# Side-chain edits to a minibinder for Phytophthora oleae ASH1L

The target is the histone-lysine N-methyltransferase ASH1L of Phytophthora oleae, possibly a single domain of it.

Target sequence: MQLKPNDAPKKPVLWPSDVVEICGQRNLDGIKFADTGRLGKCTCEGECYAFECMNSLSDTYCVKANCALGGQCGNSTRTFEYLRLFKTVHTGIGVFTTRSIDCGLNIAECCGELEPYEGVNGANEGRVPLKQTTGYSLLLSTRAVRRKDNFVYIEPFKYGNIGRYVNHACEPNCELREVRYRTQVRVVILTLRAIEANEEITVRYAGQLWFSCMCATCIA

Starting 64-residue binder: MKLTLEEVKKEFELNDDHFEFVKEYFEYYKKKNPDVEFESEDGRLFITGPLEGERIRIPVARKK

Predicted starting complex, target first:
Amino acid sequence: MQLKPNDAPKKPVLWPSDVVEICGQRNLDGIKFADTGRLGKCTCEGECYAFECMNSLSDTYCVKANCALGGQCGNSTRTFEYLRLFKTVHTGIGVFTTRSIDCGLNIAECCGELEPYEGVNGANEGRVPLKQTTGYSLLLSTRAVRRKDNFVYIEPFKYGNIGRYVNHACEPNCELREVRYRTQVRVVILTLRAIEANEEITVRYAGQLWFSCMCATCIA
Amino acid sequence: MKLTLEEVKKEFELNDDHFEFVKEYFEYYKKKNPDVEFESEDGRLFITGPLEGERIRIPVARKK
């Protein structure tokens, strides 16, 4: 009998002991980003959806100061409370939701250590970051200010949050979005469609995969 | 390359509220630095220019 990824049993797991759980970016190197100002205030009613919230359309996350809903909304950086860790046979630990989720909501931040790297010369005289990702690191598109090593990664290897366990799929139900407010730059996980209860949360990893993809699309 | 506010409203199909949002951002940064401009890439609209010694790109709209 041939096992399929969607038929594999899921078993809930506790937070793994080899990762220190954090609630925001760990910034020991004092990385700073340019201050984008206190511009924009959304006028959303009920919820801040990515396709209509003015803050979301400008890659600005909602906080109390810029949000009609006081920052308690789908365009904040808070974690959706019904996300859980599960273990599957094909992908190891993954993230699943126990409740349905609308399209267009931020459901978690991707937290880790902010690590600065120097750019090196690359093709076409552009600069490319020195560090190459190994599947967990996230390269920010925003550069740090007032430093030579101004490429910045979020590295969730030792310090991270639930976002580090979100697996890759070739046709994911979420995407990673770099968002900002004032001097803060963050990466959130945004739903691309409605997600059903007990569905795995997935994103598309950037770059070339270093492992064979076992998502439902690739196995099918 | 040098899109006007009127051109961006049409190209990105901004309703009046979104247009005023984009205008507020653009005028704020344009006042700080006259080299600030709109740039369009891959269906997204950015305000670009110098800020604190780096060239920044502030997204303000995307095509539907």

The site comprises a target loop spanning Ala34 to Gly40, helical residues including Met54, Leu57 and Ser58, the adjoining Asp59 and Thr60, a loop from Arg143 to Arg146, and the strand residue Arg180. All structures and outcomes here come from a prediction model, not from binding measurements. Each variant is compared with the parent sequence, the best design up to that point.

## E52V

Binder Glu52, in a loop, rests against target Ala34 and hydrogen bonds to the backbone of Asp35. The valine variant is inferior by the score. Its pose is uncertain, and a branched side chain may suit this loop poorly.

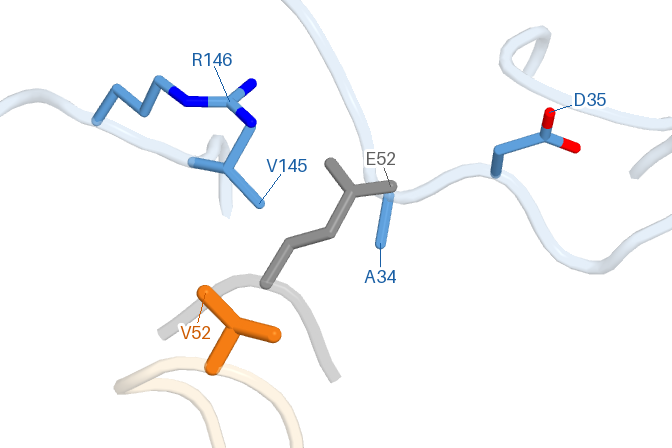
E52V laid onto the parent's pose, with the old side chain gray, the new one orange, and target Ala34, Asp35, Val145 and Arg146 blue. The close-ups each come from a single predicted structure, whose polar contacts are dashed; the text counts only contacts that most of the models share.

## L51M

Leu51, in the binder's second strand, lies against target Ala34. Methionine here makes a poorer predicted binder, with no reliable placement. It is also hydrophobic, so leucine's shape may matter.

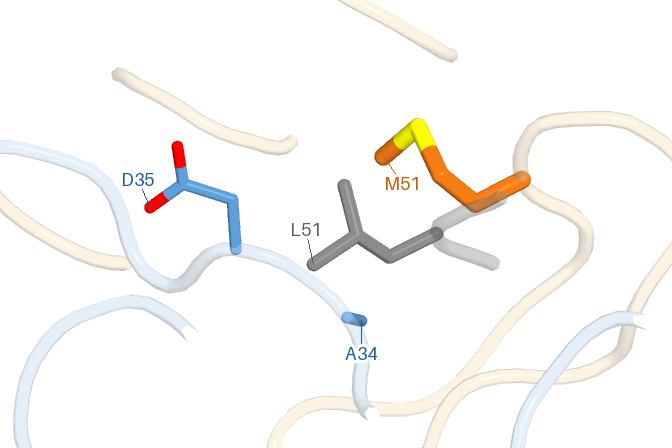
L51M with target Ala34 and Asp35.

## Y28V

Tyr28, on the binder's second helix, contacts target Leu39. Replacing it with valine is computed to be unfavorable. The model cannot settle on a complex, perhaps because valine is too short to cover the leucine.

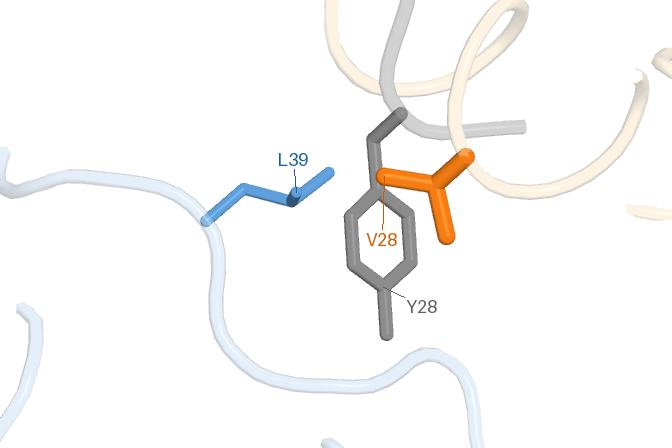
Y28V with target Leu39.

## V60Q

Val60, in the binder's third strand, only grazes target Leu57 and Ser58. With glutamine, the design is far less likely to bind, by the model, and lacks a dependable pose. Such light contact explains little, though valine may support the strand itself.

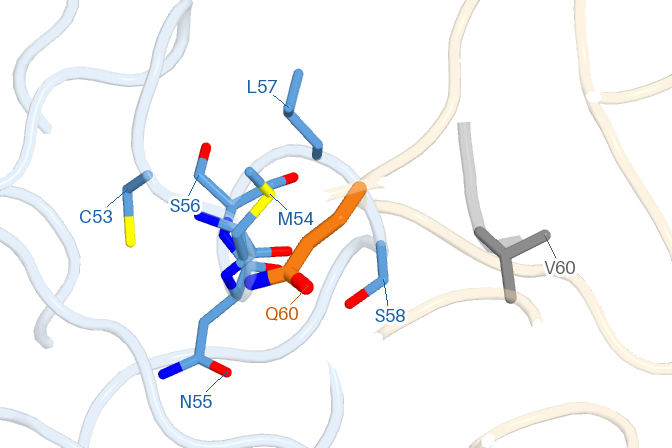
V60Q laid onto the parent's pose, beside target Cys53 to Ser58.

## E52I

Isoleucine replaces binder Glu52, the partner of target Ala34 and the Asp35 backbone. The result is a poorer predicted binder whose position is unresolved. Both branched hydrophobic replacements fall short, suggesting a preference for a flexible, polar side chain.

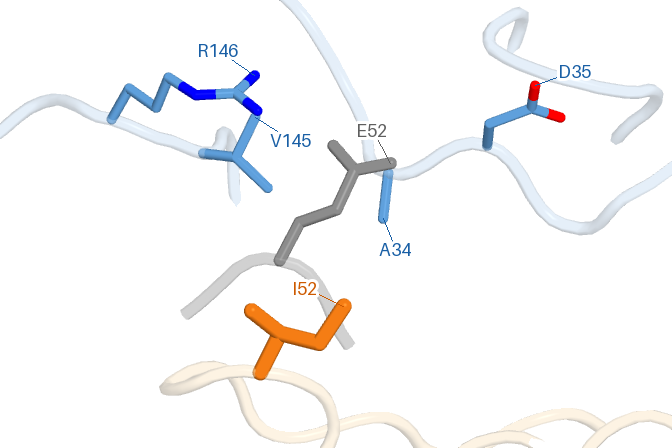
E52I laid onto the parent's pose, with target Ala34, Asp35, Val145 and Arg146.

## R57E

Arg57, in the binder's third strand, has no persistent contact with the target. Reversing its charge is computed to be highly unfavorable and leaves the pose in doubt. No lost contact accounts for this, but glutamate may be repelled by the nearby target Asp59.

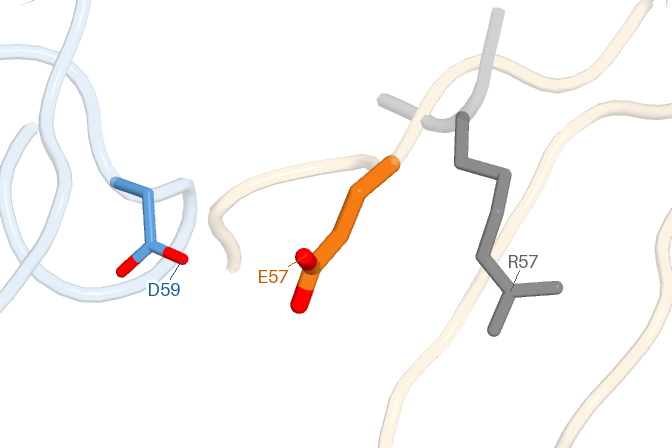
R57E laid onto the parent's pose, with target Asp59.

## F21W

Phe21, on the binder's second helix, sits against target Gly40, Met54 and Ser58. By the score, tryptophan is inferior. No trustworthy pose emerges, and the larger ring may crowd a space that accommodates phenylalanine.

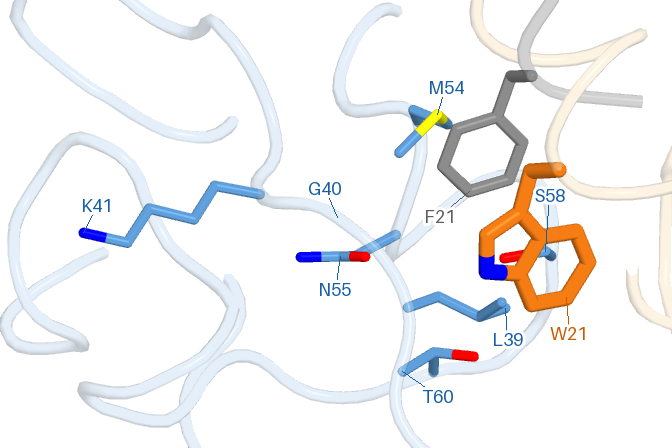
F21W with target Leu39, Gly40, Met54, Asn55 and Ser58.

## Y25L

Binder Tyr25, one helical turn from Phe21, leans on target Leu39. Leucine in its place gives a much poorer predicted binder. The complex is poorly defined, possibly because leucine lacks both the broad ring and the hydrogen-bonding hydroxyl of tyrosine.

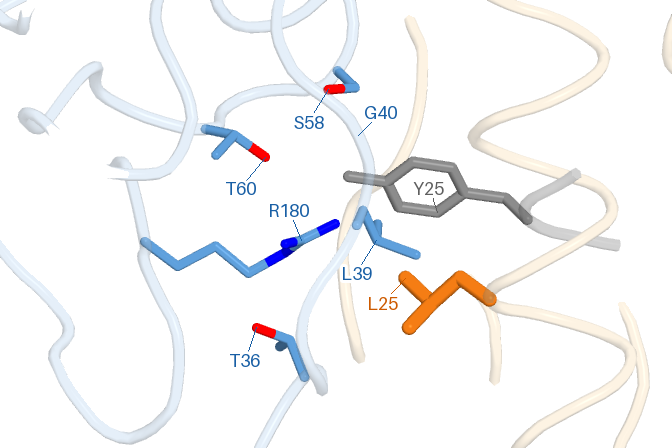
Y25L with target Thr36, Leu39, Gly40, Ser58, Thr60 and Arg180.

## I56K

Ile56, in the binder's third strand, brushes target Ala34. The lysine variant is far inferior by the score and has no settled position on the target. A charge may be costly where a nonpolar side chain could be helping to hold the binder's sheet together.

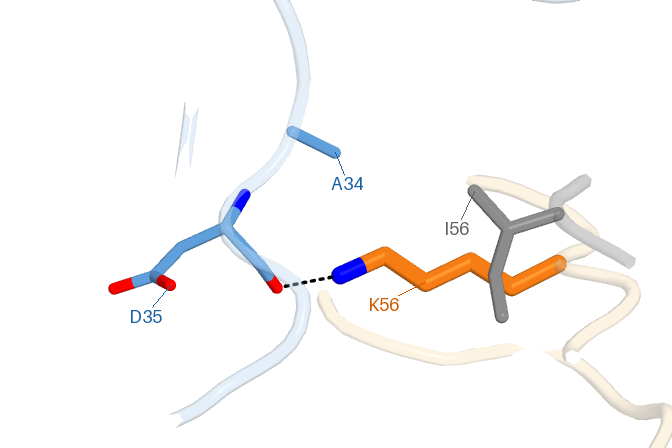
I56K with target Ala34 and Asp35.

## E54V

Glu54, also in the binder's third strand, lies against target Val145. The edit to valine is computed to be favorable, and this variant becomes the parent sequence.

Binder Val54 keeps the contact with Val145, while binder Tyr25 gains a hydrogen bond to the backbone of target Gly40. A nonpolar side chain is plausibly a better partner for the target's valine than a carboxylate is. Valine also favors strand conformations, which may steady this part of the binder.

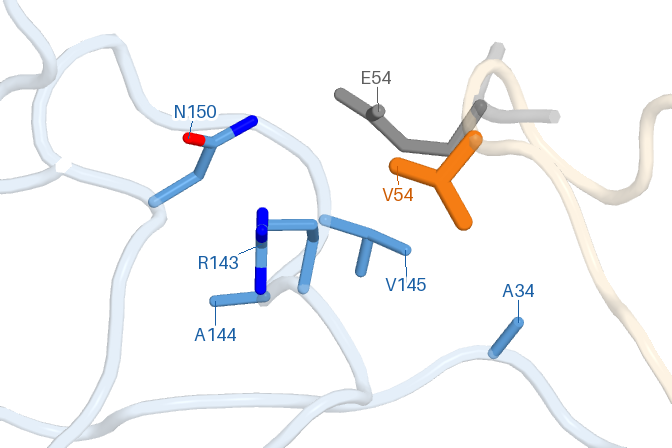
E54V with target Ala34, Arg143, Ala144, Val145 and Asn150.

## L51T

In the new parent sequence, binder Leu51 touches both Ala34 and Thr36 of the target. By the model, the threonine variant is much less likely to bind, and its placement is unreliable. Threonine is shorter and more polar, and together with the methionine result this suggests that the position needs both the size and the shape of leucine.

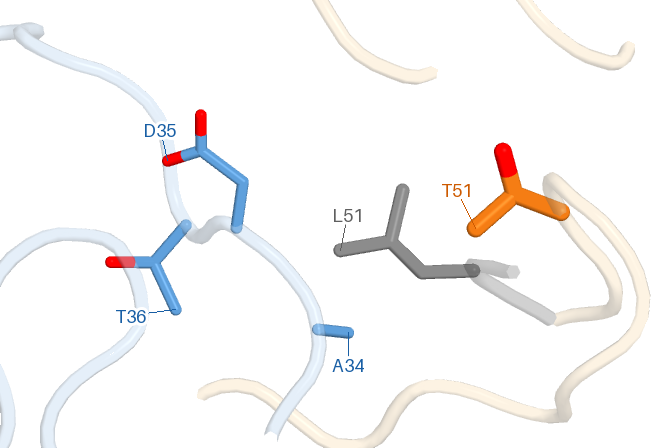
L51T with target Ala34, Asp35 and Thr36.

## A61R

Ala61, in the binder's third strand, makes no lasting contact with the target. Arginine here is far inferior by the score. The model finds no convincing pose, and the contacts offer no explanation.

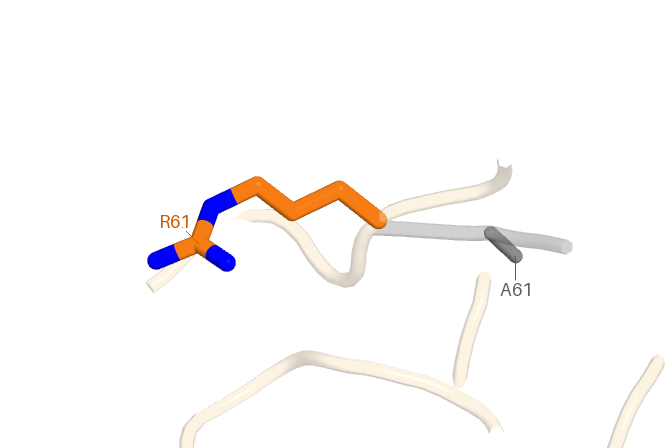
A61R laid onto the parent's pose, with no target residue close enough to be drawn.

## D17N

Asp17, on the binder's second helix, does not consistently reach the target. Asparagine yields a better predicted binder, which is carried forward with E54V as the parent sequence.

Binder Asn17 makes only glancing contact with target Thr43, too little to explain the gain. The edit removes a negative charge while keeping nearly the same shape, so a neutral group may be easier to accommodate at this edge of the interface.

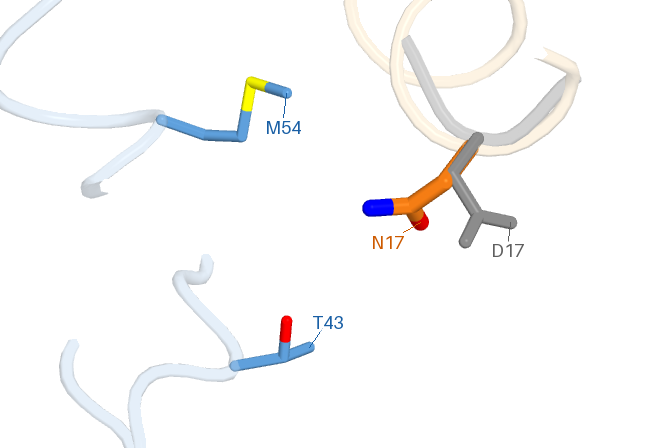
D17N with target Thr43 and Met54.

## H18F

The neighboring binder residue, His18, rests on target Met54. Phenylalanine at this position is computed to be strongly unfavorable.

Binder Phe18 touches both Met54 and Leu57, but contacts change elsewhere. Binder Tyr28 gains a hydrogen bond to the backbone of target Asp35 and a contact with Thr36, and binder Arg44 forms a salt bridge with target Asp59. Meanwhile, binder Tyr29 loses its hydrogen bond to the Thr36 backbone and its contact with Leu39, and binder Leu51 leaves Ala34. The larger, more hydrophobic ring may shift the binder on the site, at the expense of its original grip on the target loop.

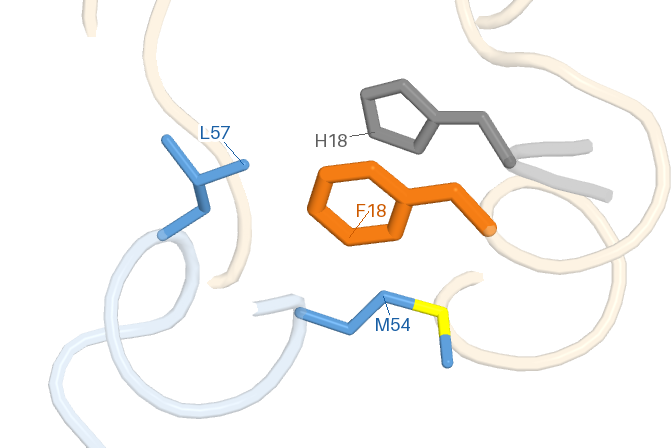
H18F with target Met54 and Leu57.

## A61R with E54V/D17N

Binder Ala61 still has no regular target partner in the parent sequence that carries Val54 and Asn17. Arginine again makes a far poorer predicted binder with an uncertain pose. The same result in two backgrounds suggests that its bulk or charge is poorly tolerated here, although the contacts do not show why.

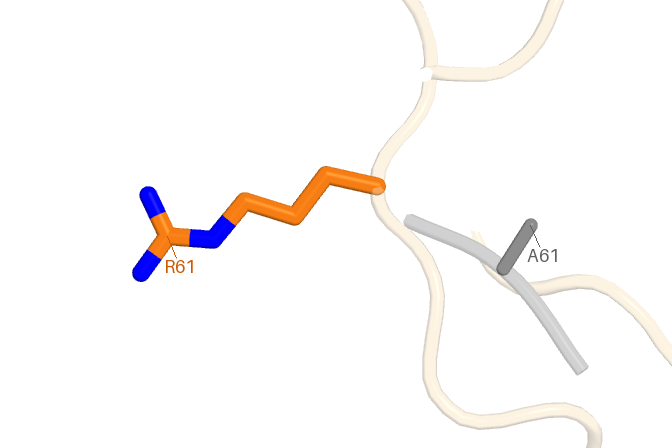
A61R laid onto the pose of the E54V/D17N parent, with no target residue near enough to be drawn.

## R57K

Lysine replaces binder Arg57, which remains without a stable target contact. This variant is superior by the score and becomes the parent sequence.

Binder Lys57 just reaches target Arg180, and binder Val54 adds a contact with target Arg143. Lysine keeps the positive charge that glutamate reversed, and its slimmer end may let the strand settle closer to the target. The faint contact with another positive residue does not itself explain the gain.

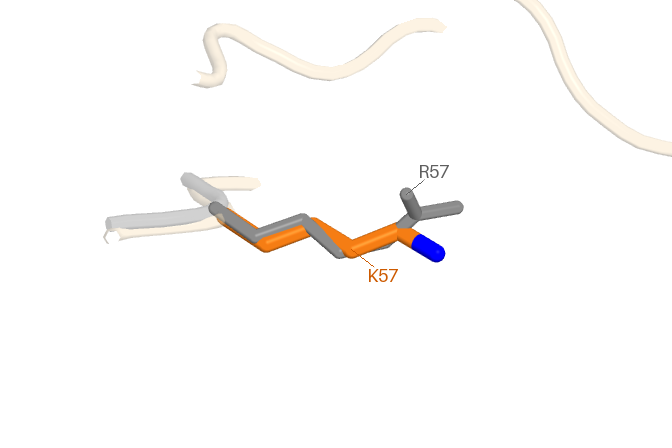
R57K, with no target residue close enough to be drawn.

## The resulting design

The best design overall carries D17N/E54V/R57K. It is far superior to the starting design by the score, and its interface is predicted with confidence.

Final sequence: MKLTLEEVKKEFELNDNHFEFVKEYFEYYKKKNPDVEFESEDGRLFITGPLEGVRIKIPVARKK

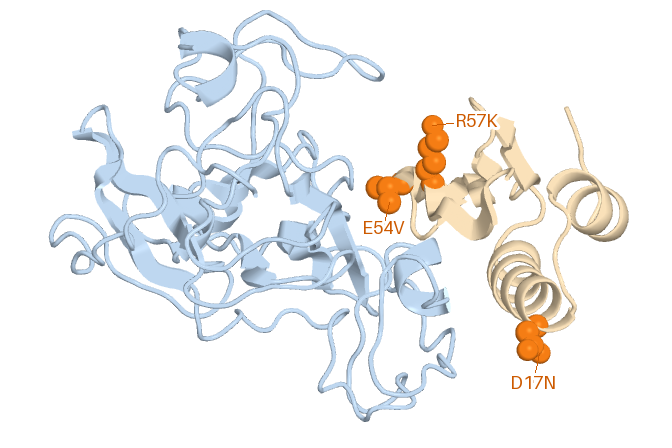
The whole final complex, with the target pale blue, the binder pale orange, and the side chains that differ from the start as orange spheres.

## What the predictions favor at this site

The predictions favor a row of ring-bearing side chains along the binder's second helix. His18 and Phe21 cover target Met54, while Tyr25, Tyr28 and Tyr29 join Glu24 around target Leu39. In the final complex, Tyr25 also hydrogen bonds to target Ser58, and Tyr29 to the backbone of Thr36. Larger rings at binder positions 18 and 21 are disfavored, as are the aliphatic replacements tried at 25 and 28.

Against target Ala34 to Thr36, the model prefers leucine at binder position 51 over methionine or threonine, and glutamate at 52 over valine or isoleucine. In the third strand, it favors a nonpolar valine at 54, facing target Arg143 and Val145. Binder Ile58 and Pro59, which are not varied, complete the interface against target Ser58, Asp59 and Arg180.

Positions with little direct contact also matter to the predictions. Neutral asparagine is preferred to aspartate at binder position 17, and position 57 does best with lysine and far worse with glutamate. Lysine at 56, glutamine at 60 and arginine at 61 are all strongly disfavored, so the model supports keeping those strand positions nonpolar.